Biochemist: The target is a PRC-barrel domain-containing protein from Candidatus Bathyarchaeota, possibly just one domain of it: MKVGKLNGMSVITSDAYTLGEVDGAHTDINTWNITHLDIDLTKEATAELGFKKPFLGALTVCLPISAVEKVGDVITLNRTLLELKNLKECNAE

The starting binder is an antibody Fv, numbered sequentially along each chain: VH: QVQLQQSGTELKKPGASVKISCKATGYTITYEDMEWIKQRPGHGLEWIGEIFALNGQTNYNENFKGKATFTANTSSNTVYMQLSSLTSEDSAVYYCAREDLIPYFDYWGQGTLVTVSA VL: DIVMTQSQKFMSTSVGDRVSVTCKASQNVKNFLAWYQEKPGQSPKTLIYSATNRYSGVPDRFTGSASGTDFTLTITNVQSEDLAEYFCQQSYSLPRTFGGGTKLEIK

Backbone model:
Amino acid sequence: MKVGKLNGMSVITSDAYTLGEVDGAHTDINTWNITHLDIDLTKEATAELGFKKPFLGALTVCLPISAVEKVGDVITLNRTLLELKNLKECNAE
Amino acid sequence: QVQLQQSGTELKKPGASVKISCKATGYTITYEDMEWIKQRPGHGLEWIGEIFALNGQTNYNENFKGKATFTANTSSNTVYMQLSSLTSEDSAVYYCAREDLIPYFDYWGQGTLVTVSA
Amino acid sequence: DIVMTQSQKFMSTSVGDRVSVTCKASQNVKNFLAWYQEKPGQSPKTLIYSATNRYSGVPDRFTGSASGTDFTLTITNVQSEDLAEYFCQQSYSLPRTFGGGTKLEIK
Repeated sequence: MKVGKLNGMSVITSDAYTLGEVDGAHTDINTWNITHLDIDLTKEATAELGFKKPFLGALTVCLPISAVEKVGDVITLNRTLLELKNLKECNAE
Repeated sequence: QVQLQQSGTELKKPGASVKISCKATGYTITYEDMEWIKQRPGHGLEWIGEIFALNGQTNYNENFKGKATFTANTSSNTVYMQLSSLTSEDSAVYYCAREDLIPYFDYWGQGTLVTVSA
Repeated sequence: DIVMTQSQKFMSTSVGDRVSVTCKASQNVKNFLAWYQEKPGQSPKTLIYSATNRYSGVPDRFTGSASGTDFTLTITNVQSEDLAEYFCQQSYSLPRTFGGGTKLEIK
């Protein structure tokens, strides 16, 4: 699969909630493995996970690739929405 | 096998600082949050804070802001906690622990004893 | 901050018995509750996550349960190696907070 095809793909939890859409990925350049997907959260997921709504745009979180169950027309996760409560923002320093 | 190996016992005088290391093997520290916990007899366990080594994001318990500072060295797969301006109240065992995404702490370090005495 | 209360600080039991360690949250933490075991001279180890799920390798005699804000760790067929301090911990919100611990003595 082309890496660029991941962008814009919907991400669905194991309990069928839409988490958000892929906005990029983090790669370990030494192994060339993708380690995380950058996910623009839906407004619903932002609220349910306890994040503050950003002033502009969507909140972007780093989803570990270990949470991915399957990549098809959408990305399905092996975690429920509540089991993702510990997701972190990608651009925090 | 995931393992968290902490640095050894520290004996310090009041006013000094100490830097405790937590080296991970069996996984890469950029994948999961690393937590720090303080244990004193009679005071139970107290969460100090966490670091997400992928982007350097930290969250500190308010009680430890200005006391604890977290850093990470991804090349050595090691997280550090520095405690500044040590007092007798800082004498404790300090643990690092990995926090799963769910969340909960799934692996713990062996602990580092810090003793602060004049 | 969410206060986690383990009202019994010390418990004594015998091999083969059933014992329950309790933990109460000061507010709703949903199922974001873990139990840890700290044996003498050892670091804590994970027993239960998400209130009821056994961590990998934990014997079936350890069971977590929840009712509202009341959480219970039940140990059946207690063994001598269960001599430890048991801590609950909420992960619903920051800061993460722990119960005060319950020391289990085996006669």

Where does it sit?

Structural biologist: Across the target's strand residues H26, T35, H36 and C62, and its C-terminal stretch from R79 onward. All structures and outcomes here are computed, and none has been checked by experiment. Each variant builds on the current lead, initially the starting design, and displaces it only by ranking better.

Biochemist: What about heavy-chain L to H at position 54, with D to V at 100?

Structural biologist: L54, in CDR-H2, rests against the target's H26, H36 and C62. D100, in CDR-H3, forms a salt bridge with target R79 and a backbone hydrogen bond to N86. The variant ranks far worse, with no reliable placement. Losing either the hydrophobic contact or the charge pair could be responsible.

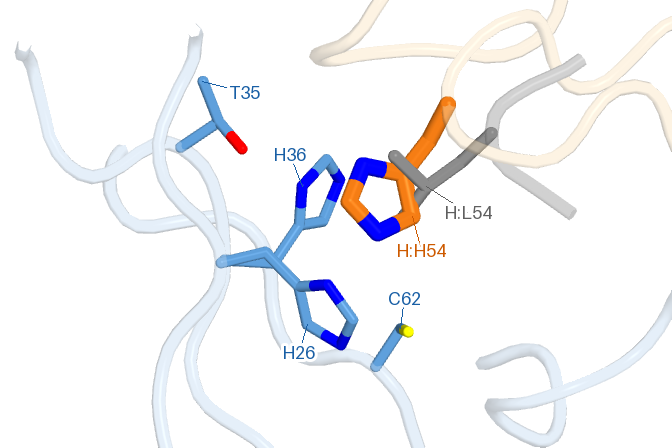
Heavy-chain L to H at 54 near target H26, H36 and C62, with the old side chain gray, the new orange and the target blue. Here and below, any dashes link polar atoms that lie close in one sampled model; the text counts only contacts that most of the models share.

Biochemist: And heavy-chain T to N at 30?

Structural biologist: T30, in CDR-H1, only grazes target H36. The replacement makes binding far less likely, by the model, and leaves the pose uncertain. So faint a contact doesn't explain that; perhaps the loop's shape favors a beta-branched residue.

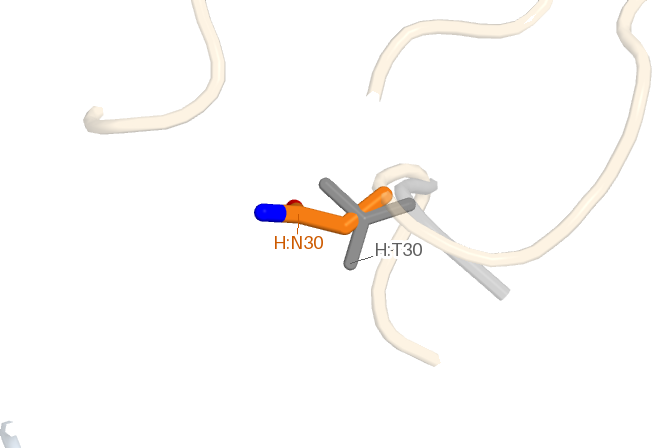
Heavy-chain T to N at 30, overlaid on the earlier pose, with no target residue close enough to draw.

Biochemist: Heavy-chain Y to F at 31, plus D to E at 33?

Structural biologist: Y31 leans on target T35, while D33 hydrogen-bonds to target N86 and pairs with K88. The variant badly underperforms in silico, and no clear pose emerges. Both replacements are conservative, but a missing hydroxyl or a longer acid may upset a close fit.

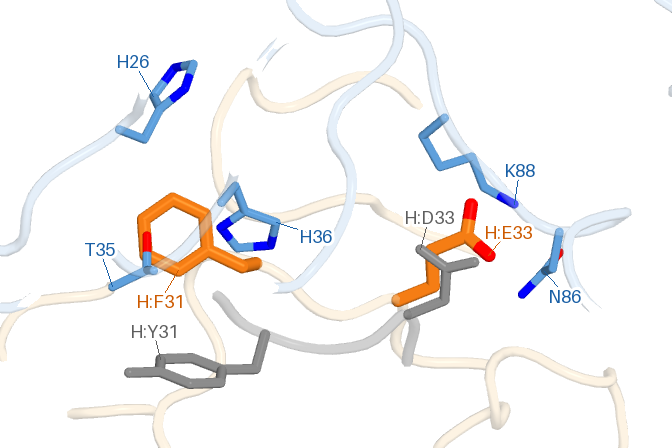
Heavy-chain Y to F at 31 and D to E at 33, overlaid on the earlier pose near target T35, N86 and K88.

Biochemist: Heavy-chain E to T at 50, with L to I at 101?

Structural biologist: E50 makes a salt bridge with target K88, and L101 nestles among target P64, L84, N86 and L87. Together the replacements are expected to reduce affinity sharply, and the placement is unreliable. Threonine removes a countercharge and isoleucine reshapes a hydrophobic contact; either could matter.

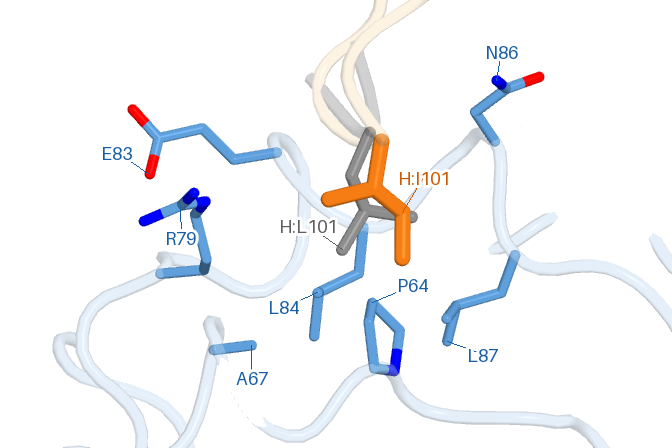
Heavy-chain L to I at 101 beside target P64, L84, N86 and L87.

Biochemist: What about heavy-chain L to K at 101 alone?

Structural biologist: The leucine occupies that same patch around target P64 and L87. Lysine ranks far worse, without a dependable pose. A positive charge probably suits neither the greasy surface nor nearby target R79.

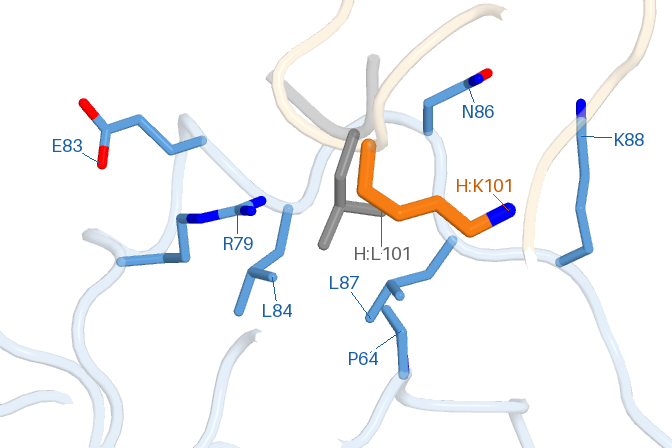
Heavy-chain L to K at 101 among target P64, R79, L84 and L87.

Biochemist: Heavy-chain T to I at 30, with light-chain Y to W at 92?

Structural biologist: T30 skims target H36. Y92, in CDR-L3, lies against target K85 and hydrogen-bonds to it through the backbone. This variant is more likely to bind, by the model, and becomes the current lead. I30 meets target T35, heavy-chain Y31 gains contact with target H36, and W92 preserves the K85 interactions. Extra nonpolar surface plausibly helps, though neither replacement can be credited alone.

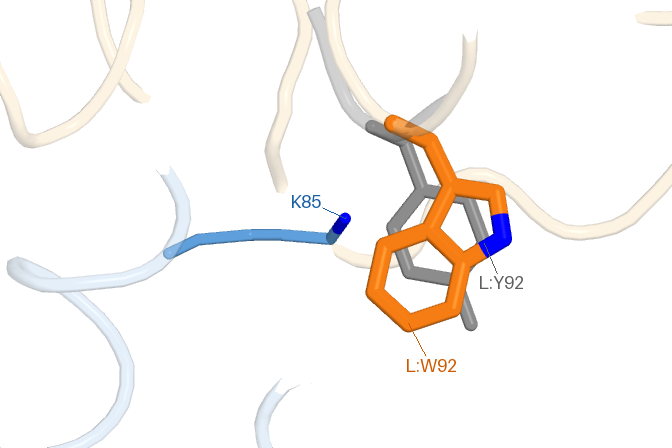
Light-chain Y to W at 92 beside target K85.

Biochemist: Heavy-chain T to S at 28, and light-chain V to I at 29?

Structural biologist: Neither residue, in CDR-H1 and CDR-L1 respectively, keeps contact with the target. The variant ranks about the same, so neither replacement is kept. The new side chains also stay off the interface, which probably explains the indifference.

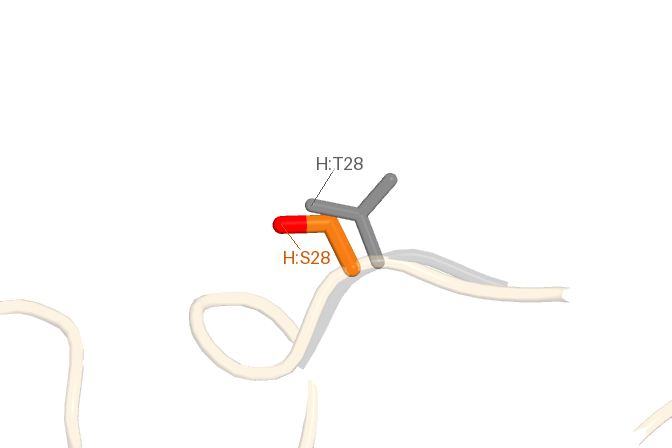
Heavy-chain T to S at 28, with no target residue near enough to show.

Biochemist: Heavy-chain D to I at 33, with P to G at 103?

Structural biologist: D33 has its hydrogen bond to target N86 and salt bridge with K88; P103, in CDR-H3, presses against N86. The variant outperforms the current lead in silico and takes its place. I33 lies along K88, while G103 just brushes N86. Heavy-chain I30 gains target D28, F52 gains H36, and Y31 trades packing on H36 for a backbone hydrogen bond. Heavy-chain L54 loses target C62, and E99 its bond to N86. Isoleucine may suit the lysine's hydrocarbon stem while heavy-chain E50 still pairs with its charge, or glycine may let the loop resettle.

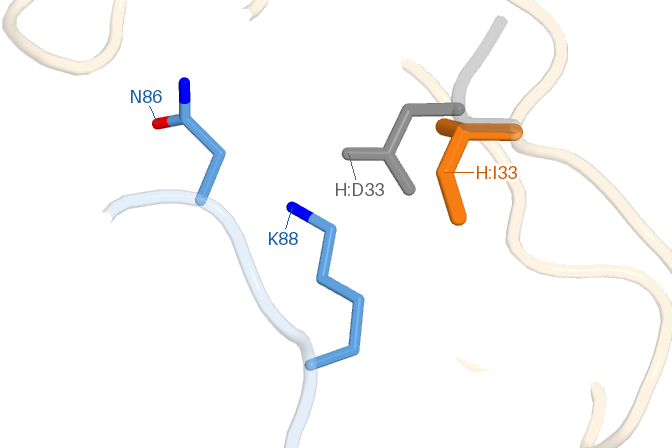
Heavy-chain D to I at 33 near target N86 and K88.

Biochemist: Heavy-chain Q to I at 57, and I to M at 102?

Structural biologist: Q57, in CDR-H2, lightly touches target K88 and E89. I102 contacts target E83 and makes a backbone hydrogen bond to N86. A large reduction in affinity is expected. I57 has no lasting contact, and M102 keeps E83 but loses the N86 bond. Heavy-chain N55 gains a bond to target E89's backbone, but I30 and F52 lose contacts on the target's strands, suggesting that the wider fit loosens.

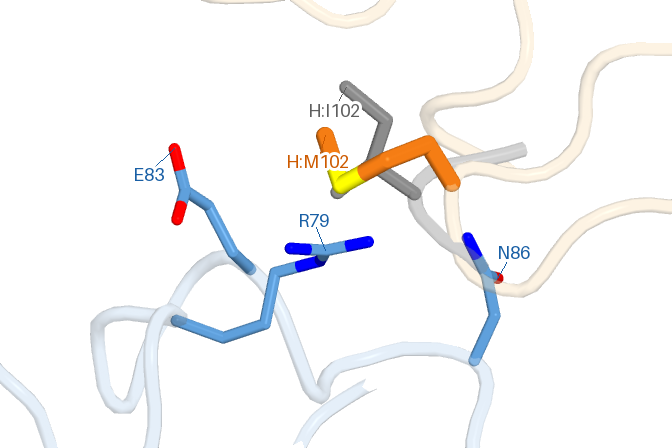
Heavy-chain I to M at 102 near target R79, E83 and N86.

Biochemist: Heavy-chain I to L at 33, with L to E at 101?

Structural biologist: I33 flanks target K88, and L101 now sits against target P64, R79 and L87. By the model, this variant is much less likely to bind, and its pose is unresolved. Burying an acid could cost more than pairing with R79 repays, although the reshaped side chain at 33 may contribute.

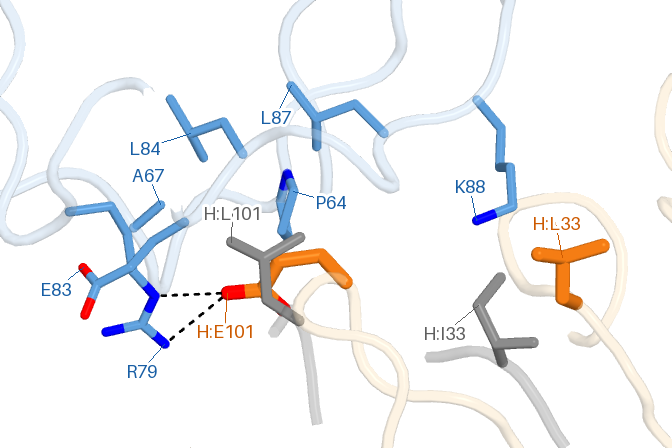
Heavy-chain L to E at 101 and I to L at 33, with target P64, R79, L87 and K88.

Biochemist: Heavy-chain D to Y at 100, and I to L at 102?

Structural biologist: In the current lead, D100 hardly reaches target R79, while I102 holds E83 and N86. The pair ranks far worse and cannot be placed with confidence. A bulky ring or altered branching might distort CDR-H3.

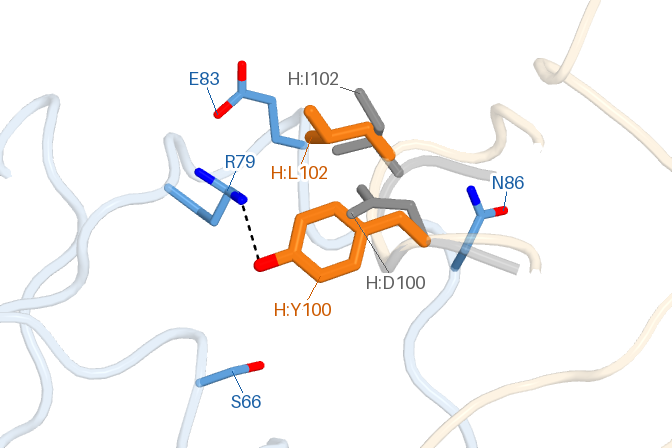
Heavy-chain I to L at 102 and D to Y at 100, near target R79, E83 and N86.

Biochemist: Heavy-chain F to Y at 52, with G to E at 103?

Structural biologist: F52 fits against target H36, C62 and K88; G103 is at the edge of target N86. In silico the variant underperforms heavily, with no trustworthy pose. Both replacements add polar bulk where there may be little room.

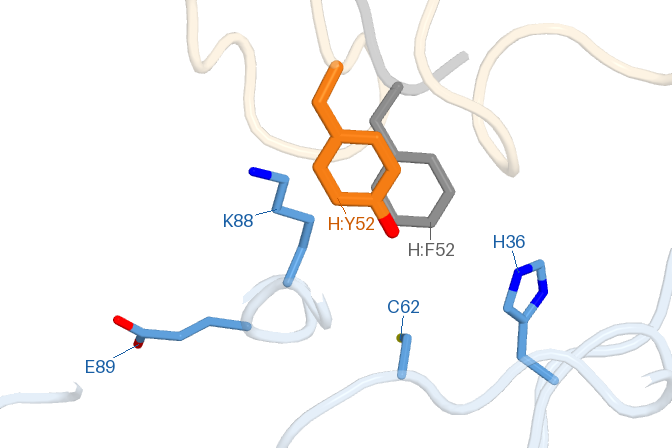
Heavy-chain F to Y at 52 beside target H36, C62 and K88.

Biochemist: Heavy-chain E to S at 50, with L to I at 101?

Structural biologist: E50 pairs with target K88, and L101 covers target P64, R79 and L87. The variant ranks far worse. The pose shifts: S50 has no stable contact, and I101 meets P64 and L84, with a backbone bond to N86. Heavy-chain I30 and Y31 leave target T35, with Y31 moving to H26 and H36. The lost salt bridge is a plausible cause, but isn't isolated.

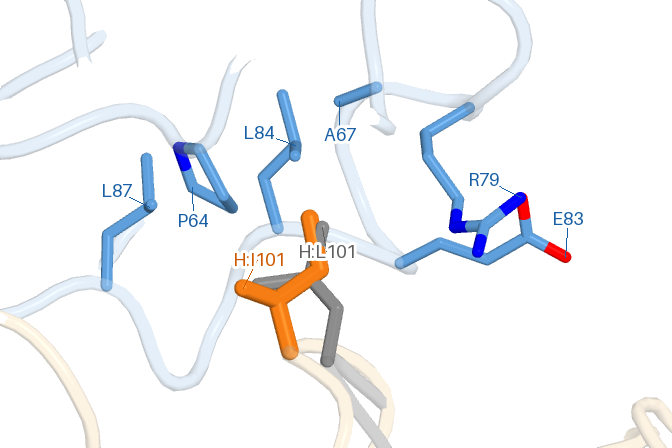
Heavy-chain L to I at 101 near target P64, R79, L84 and L87.

Biochemist: And heavy-chain L to R at 54, with L to I at 101?

Structural biologist: L54 lies on target H26 and H36, and L101 on its usual patch. This combination is expected to reduce affinity greatly. R54 hydrogen-bonds to target H26 and the N91 backbone, and reaches C62, C90 and E93. However, I101 loses target R79, and heavy-chain I30 and Y31 again leave T35. The new contacts apparently don't compensate. Every variant with I101 fares poorly, which casts suspicion on it, though it never appears alone.

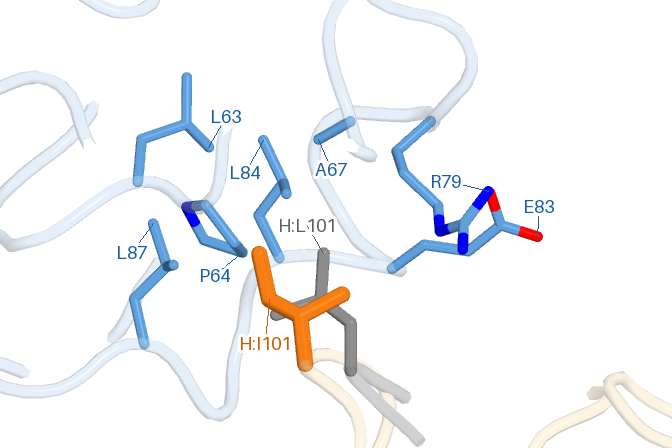
Heavy-chain L to I at 101 with target P64, R79 and L87.

Biochemist: Heavy-chain N to S at 55, with light-chain W to E at 92?

Structural biologist: N55 makes glancing contact with target E89 and N91. W92 covers target L82 and K85, with its backbone bond to K85. Binding becomes far less likely, by the model, and no firm pose remains. Glutamate could pair with the lysine, but gives up the ring's broad surface.

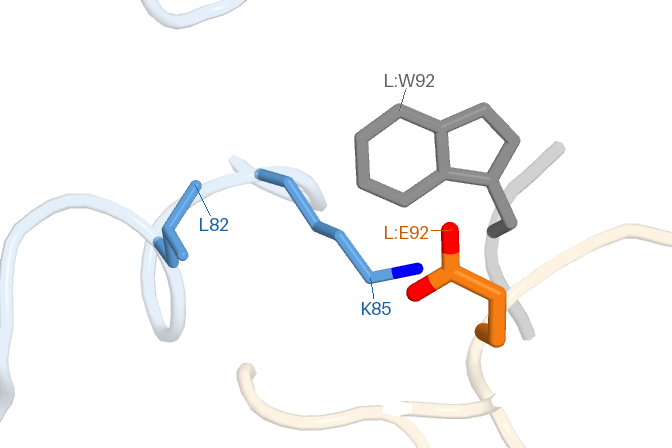
Light-chain W to E at 92 beside target L82 and K85.

Biochemist: Heavy-chain N to S at 55 by itself?

Structural biologist: Again the asparagine only skirts target E89 and N91. Serine ranks worse. It makes a backbone hydrogen bond with N91, but heavy-chain I30 loses target T35, perhaps through a small shift in fit. The milder decline suggests that light-chain E92 adds harm of its own in the paired variant.

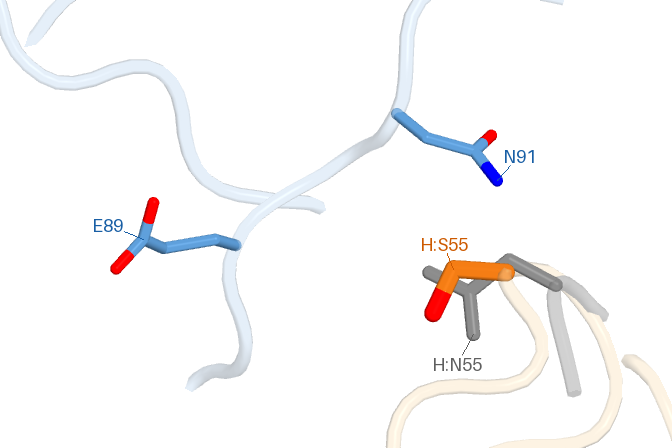
Heavy-chain N to S at 55 near target E89 and N91.

Biochemist: What about heavy-chain Q to N at 57?

Structural biologist: Q57 has only fleeting contact with target K88 and E89. The replacement is expected to enhance affinity, and joins the current lead. N57 hydrogen-bonds to the backbone of target N91 and E93 and rests against A92 and E93. Heavy-chain N55 also gains bonds to the backbone of target E89 and C90. The shorter amide seems well placed to secure the target's tail.

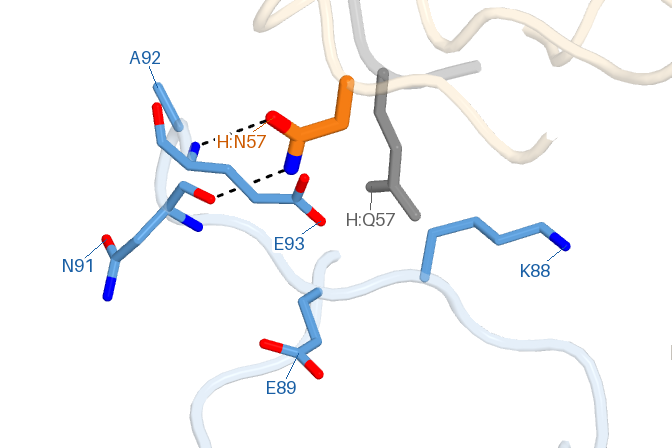
Heavy-chain Q to N at 57 with target E89, N91, A92 and E93.

Biochemist: Which design is best overall?

Structural biologist: That one, which ranks far better than the start and has a confidently predicted interface. It carries heavy-chain I30, I33, N57 and G103, and light-chain W92: VH: QVQLQQSGTELKKPGASVKISCKATGYTIIYEIMEWIKQRPGHGLEWIGEIFALNGNTNYNENFKGKATFTANTSSNTVYMQLSSLTSEDSAVYYCAREDLIGYFDYWGQGTLVTVSA VL: DIVMTQSQKFMSTSVGDRVSVTCKASQNVKNFLAWYQEKPGQSPKTLIYSATNRYSGVPDRFTGSASGTDFTLTITNVQSEDLAEYFCQQSWSLPRTFGGGTKLEIK

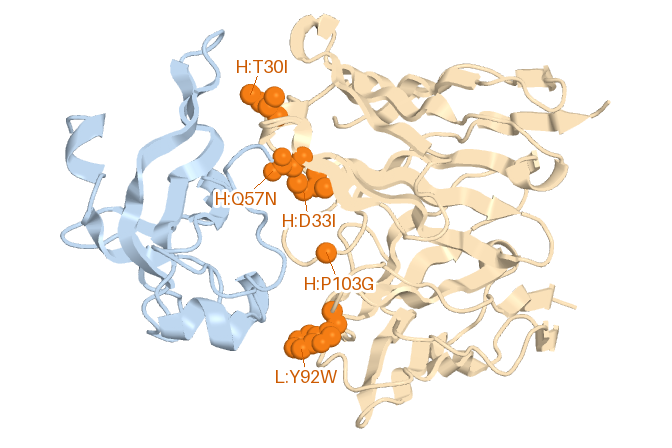
The final complex, target pale blue and binder pale orange, with side chains that differ from the start as orange spheres.

Biochemist: So what does this target want from a binder?

Structural biologist: The predictions favor hydrophobic and aromatic side chains over the target's strands, from heavy-chain I30, Y31, F52 and L54, and leucine at heavy-chain 101 against target P64 and L87. Target K88 is best served by an acid at heavy-chain 50 with nonpolar neighbors at 33 and 52. Target L82 and K85 suit the light-chain aromatics F32 and W92, while N86 takes hydrogen bonds from light-chain R96 and the backbones of light-chain S91 and heavy-chain I102. The target's tail favors asparagines at heavy-chain 55 and 57 to bond its backbone.

The clearest things to avoid are heavy-chain lysine at 101, asparagine at 30 and serine at 55. On the weaker evidence of paired replacements, the predictions also discourage removing the acid at heavy-chain 50, reshaping 101 or 102, and putting charges on the other hydrophobic contacts.